Reading a nanobody interface, one substitution at a time

The starting design is a 116-residue nanobody set against a carbohydrate-binding domain-containing protein from Paenibacillus.

Target sequence: MRYVCRKVEGPIESVKWDGLEAVSLVQVVSGEAARLQTSVKVCWSEDALMVRFDCEDDHRVATMTERDAPLYQEDVVEIFLDAAGKGRQYREFVISPRNIVYDASIGNDGEGNIDINVGWNAEGLQTSVIEGESGAWACELYIPFINFDAVPVVGTEWRSNMYRIDDDKQGNRHFWSWSPIGSVHFHLPKHFGTLVFAE

Starting nanobody: QVQLVESGGGLVRTGGSLRLSCAASGSTSRNYMVKWYRQAPGLQREWIATIISRGATRYASSVEGRFTGSRENEETVYLYLNNLEPEDTAVYYCEVFVYLTYEFYWGQGTQVTVSS

A model of the two together, with the target as the first chain:
């Protein structure tokens, strides 16, 4: 899976999202269509990665109100960013429909041992949740590059995946991703897609 | 490895109460989700309650106001069934999802029978 991440000017508020290519999330295990459409767009500026999720929705489950609460137990969107591309050290960003943030630094030794540092907090991270019609919602993230070991240039490739967890009215949890991974275990970086930084 | 033991089912009259328990032992850590389901003969399994690690609970509309879930400790979750009706007769199951290992576990079920 590859996504061409276009460079844009100005702050996230000025991004013309309608002009950018979208990816759709699919069932994380099978790769089949999700019951609710989720479209994701990614672009970058000199200073930050900018991400927008557009979520169809019919039932929201989001009760937590504290930063770094375990939001992934309820409805969320997520992005994993592996700037080095080695599957060893990456950042996890989790946003609820209430605009509550969970961010963490992940160590993954590739042997099944995962170290989650919830105490890591992204500097200058900005998030918003925007209400749409008929229960739909959008989430925007502004993620400054100061939170990574290197600033991308044109031609840089990052490894990434994008996820959504959705509880339905029947209490079933649904797990969706950009790059299907064959498992509900989101920390499998060998299955991540590639963000290609471009003009 | 997680082992689940459901208990607390039994025979009760209409209007009665029961307390079901879901005891999870092994390498669950504190970070797991418990869901309760029930299945009456000839019907599909129905979700009835979700209890998450921070104590928040959610209920299916069919049981809201009558059933209450709570986390007793790191290993045990209760489901209080109040004002039981014959339509509540089913086998009740707990499901544990362990976030660290991304594994699902199911108990063997506990029978609840509500007599007229």
């Amino acid at each position: 899976m590859r996504y061409v991440c276009r460079k844009v000017e100005g702050p996230i508020e000025s991004v013309k999202w309608d002009g950018l290519e979208a990816v759709s999330l699919v069932q994380v295990v099978s790769g089949e269509a999700a019951r609710l459409q989720t479209s994701v767009k990614v672009c970058w500026s000199e200073d930050a990665l900018m991400v927008r999720f557009d979520c169809e929705d019919d039932h929201r489950v989001a009760t937590m109100t504290e930063r770094d609460a375990p939001l992934y137990q309820e409805d969320v969107v997520e992005i994993f960013l592996d700037a080095a591309g080695k599957g060893r050290q990456y950042r996890e960003f989790v946003i609820s429909p209430r605009n509550i943030v969970y961010d963490a630094s992940i160590g993954n030794d590739g042997e099944g041992n995962i170290d989650i540092n919830v105490g890591w907090n992204a500097e200058g991270l900005q998030t918003s949740v925007i209400e749409g019609e008929s229960g739909a919602w959008a989430c925007e993230l502004y993620i400054p590059f100061i939170n990574f070991d290197a600033v991308p240039v044109v031609g840089t490739e990052w490894r990434s995946n994008m996820y959504r967890i959705d509880d339905d009215k029947q209490g079933n949890r649904h797990f969706w991703s950009w790059s299907p991974i064959g498992s509900v275990h989101f920390h499998l970086p060998k299955h991540f897609g590639t963000l290609v930084f471009a003009e | 490895q997680v082992q689940l033991v459901e208990s607390g089912g039994g025979l009760v009259r209409t209007g009665g109460s029961l307390r079901l328990s879901c005891a999870a032992s092994g390498s669950t850590s504190r970070n797991y989700m418990v869901k309760w389901y029930r299945q009456a003969p000839g019907l599909q399994r129905e979700w009835i309650a979700t209890i998450i690690s921070r104590g928040a609970t959610r209920y299916a509309s069919s049981v809201e106001g009558r059933f209450t879930g709570s986390r007793e400790n790191e290993e045990t979750v209760y489901l209080y069934l109040n004002n039981l009706e014959p339509e509540d007769t089913a086998v009740y199951y707990c499901e544990v999802f362990v976030y660290l290992t991304y594994e699902f576990y199911w108990g063997q079920g506990t029978q609840v029978t509500v007599s007229s």

Numbering runs sequentially along each chain, not by an antibody scheme. The nanobody's CDR1 meets the target's helical Tyr72 and Gln73, along with Arg173. CDR2 stretches across target Val61, Met64, Pro70 and Glu74 and forms salt bridges with Glu66 and Asp167. CDR3 reaches Tyr72, Gln73 and the target loop bearing Val184, His185 and His187, while framework Trp47 rests against target Gln170 and Gly171.

All structures and outcomes here are computed, not measured. Each round alters the parent, meaning the best design so far, and every substitution is in the nanobody.

Round 1. Problem: What does A56Y in CDR2 do? Solution: It is computed to be unfavorable. Ala56 only grazes target Thr63, and with tyrosine the model cannot place the nanobody reliably. The ring may be too bulky here. The parent stays.

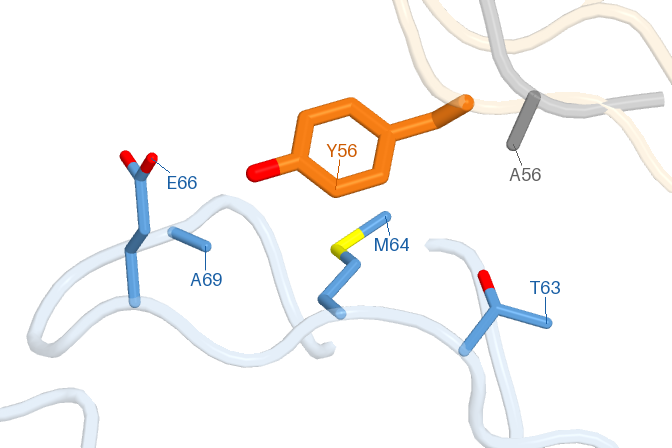
A56Y near target Thr63 and Met64, with the old side chain gray, the new one orange and target residues blue. The close-ups each come from a single predicted structure, whose polar contacts are dashed; the text counts only contacts that most of the models share.

Round 2. Problem: How does N31D/M33L in CDR1 fare? Solution: The pair brings a predicted gain and makes the new parent. Asp31 keeps asparagine's hydrogen bonds to target Tyr72 and Gln73 and adds packing against Tyr72. Leu33 retains methionine's contact with target Arg173 but leaves Gln73. Neither substitution can be credited alone.

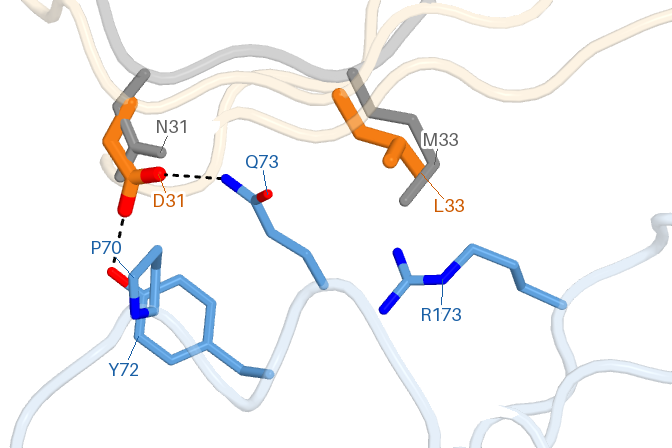
N31D/M33L with target Tyr72, Gln73 and Arg173.

Round 3. Problem: What follows from Y102Q in CDR3? Solution: Predicted affinity is far lower. Tyr102 lies against target Val184, His185, Phe186 and His187, whereas the glutamine variant has no dependable placement. A long polar side chain may suit this ring-rich patch poorly. Tyrosine stays.

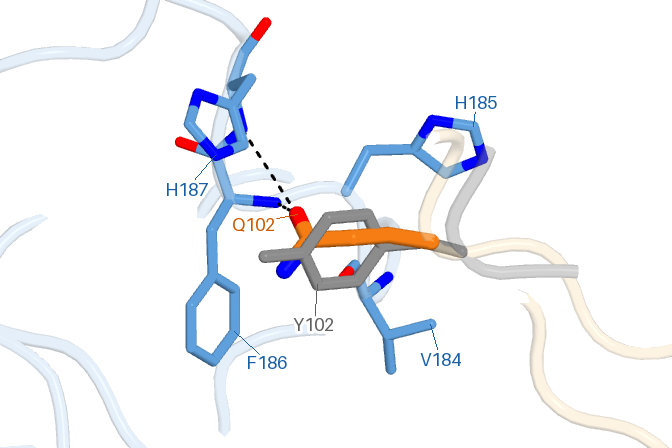
Y102Q beside target Val184 through His187.

Round 4. Problem: What is the effect of Y99H in CDR3? Solution: It is predicted to stabilize the complex and is carried forward. Tyr99 contacts target Tyr72 and Gln73 and hydrogen-bonds to Arg173 and the Tyr72 backbone. The smaller histidine ring keeps only the packing against Tyr72, so the contacts do not explain the gain.

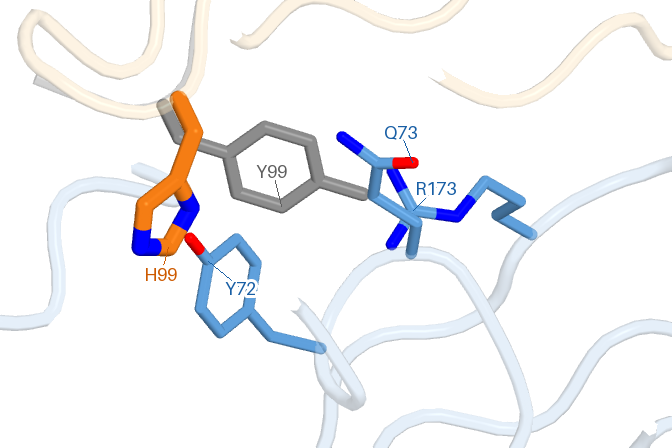
Y99H with target Tyr72, Gln73 and Arg173.

Round 5. Problem: How does Y102R in CDR3 compare with the parent? Solution: This variant is much less likely to bind, by the model, and is dropped. Tyrosine's fit along target Val184 through His187 gives way to an uncertain pose. Like glutamine, arginine may bring polar groups that the patch cannot satisfy.

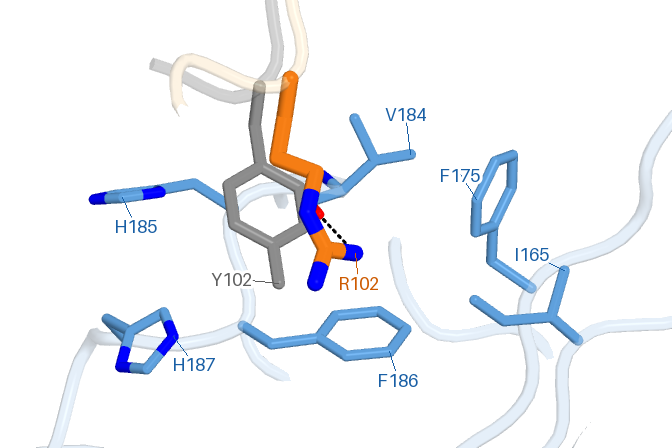
Y102R near target Phe175 and Val184 through His187.

Round 6. Problem: What happens with R58N in CDR2? Solution: Predicted affinity is about the same. Arg58 hydrogen-bonds to target His59, leans on Val61 and forms a salt bridge with Asp167, while asparagine merely brushes Val61. Nanobody Phe104 also leaves target Val184. These contacts appear dispensable, but the parent keeps arginine.

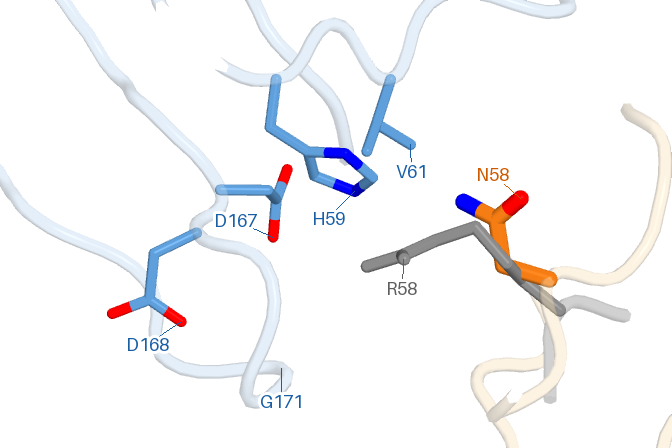
R58N with target His59, Val61 and Asp167.

Round 7. Problem: Where does H99I in CDR3 lead? Solution: To a predicted loss, so histidine remains. Isoleucine adds target Gln73 to the Tyr72 contact, and CDR2 picks up target Ala69 and Thr63, though nanobody Phe104 loses Val184. A flat ring may suit Tyr72 better than a branched aliphatic side chain does.

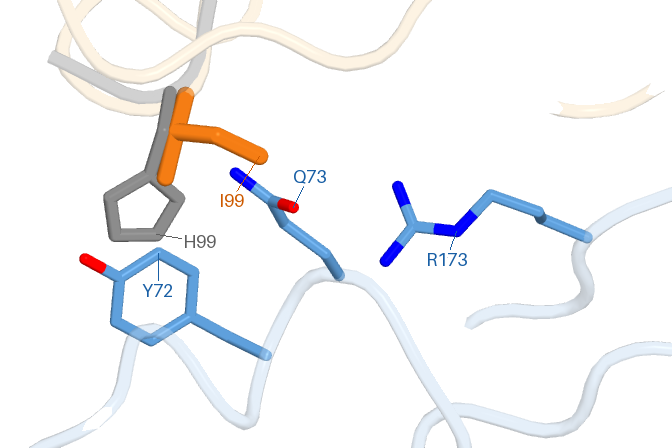
H99I beside target Tyr72 and Gln73.

Round 8. Problem: What does Y32M do in CDR1? Solution: It is computed to be neutral and is not kept. Either side chain only skims target Gln73, which probably leaves little at stake, although nanobody Asp31 gains a backbone hydrogen bond to that residue.

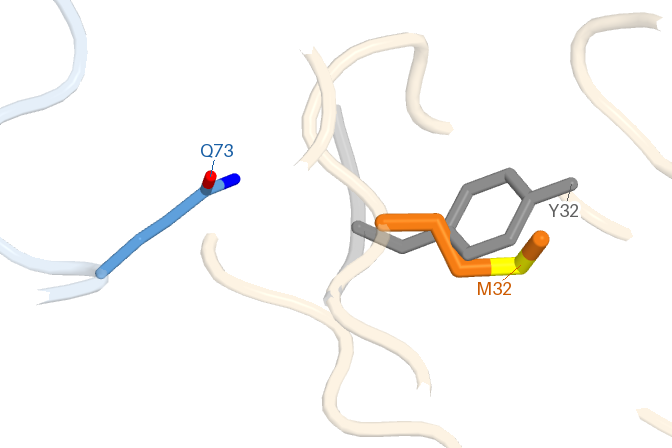
Y32M near target Gln73.

Round 9. Problem: How does R54L in CDR2 fare? Solution: Predicted affinity is higher, and Leu54 joins the parent. Arg54 in this parent only rests against target Pro70, while leucine covers both Pro70 and Met64. A hydrophobic side chain plausibly suits these nonpolar neighbors, even though nanobody Phe104 slips off target Val184.

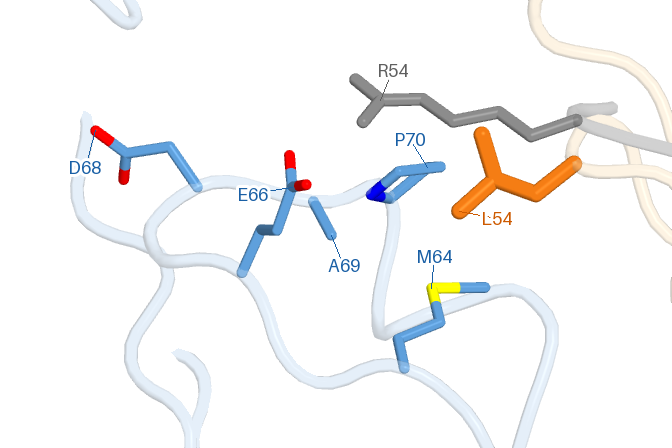
R54L with target Met64 and Pro70.

Round 10. Problem: What comes of D31K/F104Y, in CDR1 and CDR3? Solution: A large predicted loss leaves the parent unchanged. Lys31 gives up aspartate's hydrogen bonds to target Tyr72 and Gln73 and hardly reaches Gln73. Tyr104 loosens phenylalanine's contact with target Phe175, and nanobody Leu54 loses Met64. This round alone cannot divide the blame.

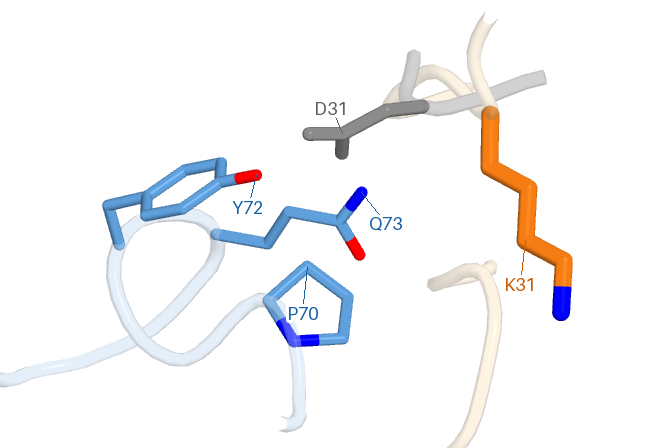
D31K near target Pro70, Tyr72 and Gln73.

Round 11. Problem: What is the effect of Y102G in CDR3? Solution: Predicted affinity holds level, and the parent stays. Glycine surrenders tyrosine's packing along target Val184 through His187. However, nanobody Phe97 gains target Phe175 and Val184, and nanobody Leu100 gains Ile114. These neighbors may compensate for the missing ring.

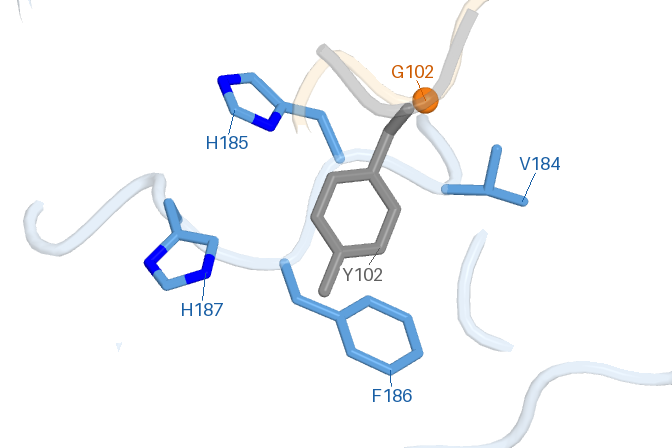
Y102G beside target Val184 through His187.

Round 12. Problem: How does L54D/T101D, in CDR2 and CDR3, compare? Solution: The pair is predicted to destabilize the complex greatly and is discarded. Leu54's hold on target Met64 and Pro70 disappears, as does Thr101's faint contact with His185. Neither aspartate finds a lasting partner, though nanobody Lys35 gains a salt bridge with target Asp167. Lost hydrophobic contact and added negative charge may both contribute.

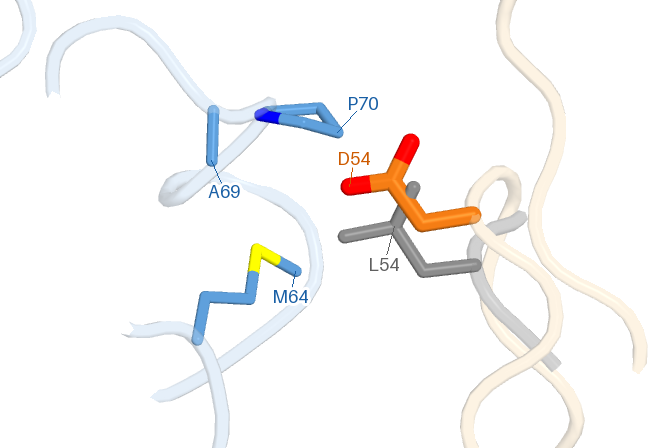
L54D near target Met64, Ala69 and Pro70.

Round 13. Problem: What does Y102F in CDR3 do? Solution: It makes no real predicted difference, so tyrosine stays. Phenylalanine covers the same target stretch, Val184 through His187, suggesting that the hydroxyl contributes little.

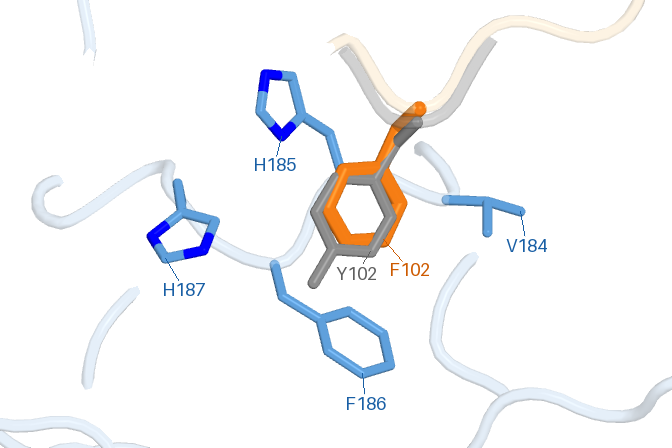
Y102F with target Val184 through His187.

Round 14. Problem: What follows from I52N/Y102G, in CDR2 and CDR3? Solution: The design is more likely to bind, by the model, and becomes the parent. Ile52 simply rests against target Glu74, whereas asparagine hydrogen-bonds to it and contacts Met64. Gly102 again sheds tyrosine's packing as nanobody Phe97 gains target Phe175 and Val184. Nanobody Asp31 now bonds to target Gln73 through its backbone instead. Since Y102G alone is neutral on the same parent, the gain likely depends on Asn52 giving the carboxylate a polar partner.

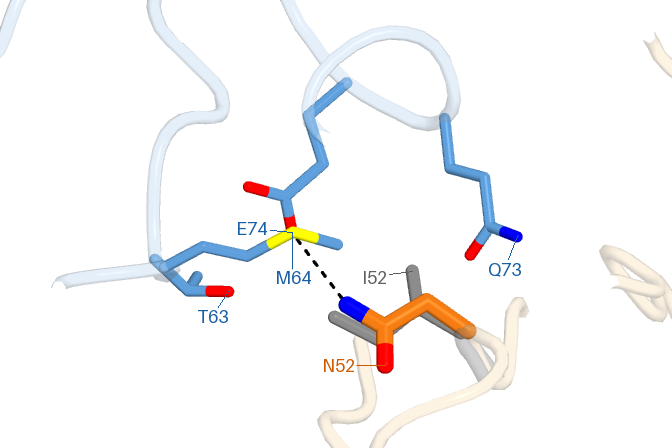
I52N with target Met64, Gln73 and Glu74.

Round 15. Problem: How does N52R/G102S, in CDR2 and CDR3, fare? Solution: It is computed to be unfavorable and is not kept. Arg52 replaces asparagine's hydrogen bond with salt bridges to target Glu74 and Asp167 and bonds to the Gln73 backbone. Ser102 sits closer than glycine to target Val184 and His185, hydrogen-bonding to the latter. Nanobody Leu54 loses target Met64 and Phe97 loses Arg173, but the contacts do not clearly explain the result.

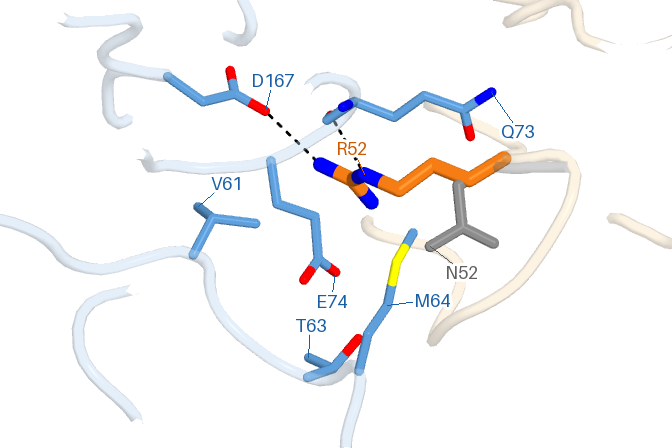
N52R among target Met64, Gln73, Glu74 and Asp167.

Round 16. Problem: What does F104Y in CDR3 do by itself? Solution: Predicted affinity is essentially unchanged, and phenylalanine stays. Its packing against target Phe175 becomes a glancing contact with Phe175 and Val184. This tolerance points to D31K as the likelier cause of the loss in round 10, although the parents differ.

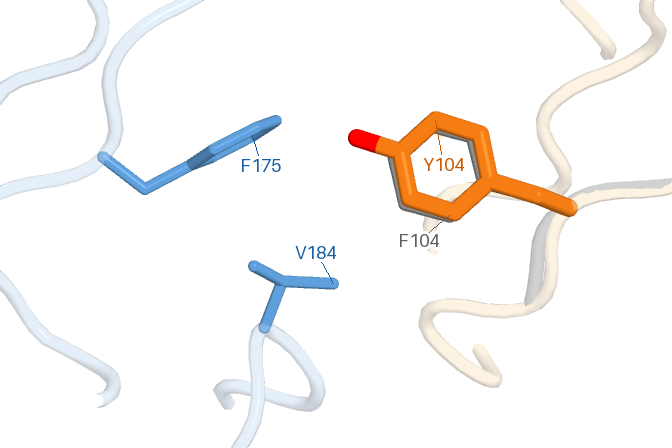
F104Y beside target Phe175 and Val184.

Round 17. Problem: What happens with H99Y in CDR3? Solution: It is computed to be neutral, so histidine stays. Tyrosine keeps histidine's contacts with target Tyr72 and Phe186, reaches Ile165 and hydrogen-bonds to Glu78 and Glu92. Losses elsewhere, including nanobody Leu54's contact with target Pro70, may offset these additions. Histidine's edge in round 4 thus seems to depend on context.

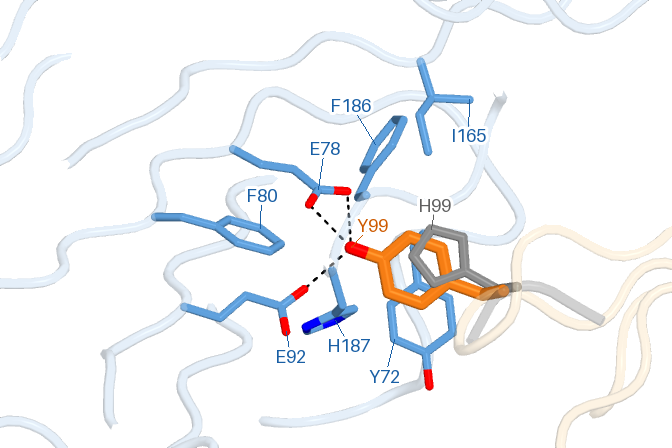
H99Y among target Tyr72, Glu78, Glu92, Ile165 and Phe186.

The best design comes from round 14 and carries N31D/M33L/I52N/R54L/Y99H/Y102G. Its predicted affinity is far higher than the starting design's, and its interface is modelled with confidence.

Final nanobody: QVQLVESGGGLVRTGGSLRLSCAASGSTSRDYLVKWYRQAPGLQREWIATINSLGATRYASSVEGRFTGSRENEETVYLYLNNLEPEDTAVYYCEVFVHLTGEFYWGQGTQVTVSS

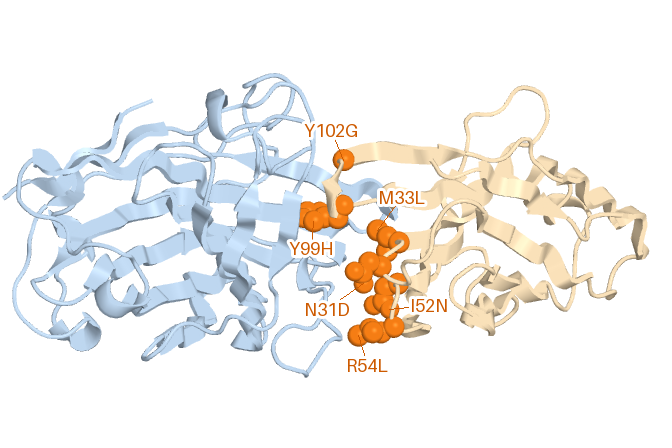
The final complex, with the target pale blue, the nanobody pale orange and side chains that differ from the start as orange spheres.

What does this target want? Around its Tyr72 and Gln73, the predictions favor a short hydrogen-bonding residue at nanobody position 31, as aspartate paired with Leu33, and a ring at 99. They favor a small neutral hydrogen-bond donor at 52 for target Glu74 and a hydrophobic residue at 54 for Met64 and Pro70. Nanobody Phe97 and Phe104 cover target Phe175, and Leu100 meets Ile114 and Ile116. Lys35, Trp47 and Ser53 also contribute contacts but are never varied. Position 102 accepts an aromatic ring or glycine, while 32 and 58 tolerate the substitutions tried.

The predictions disfavor glutamine or arginine at 102, tyrosine at 56 and isoleucine at 99. Lys31, Asp54 with Asp101, and Arg52 with Ser102 are also suspect, though seen only in paired substitutions. Extra contacts, even salt bridges, do not by themselves raise predicted affinity.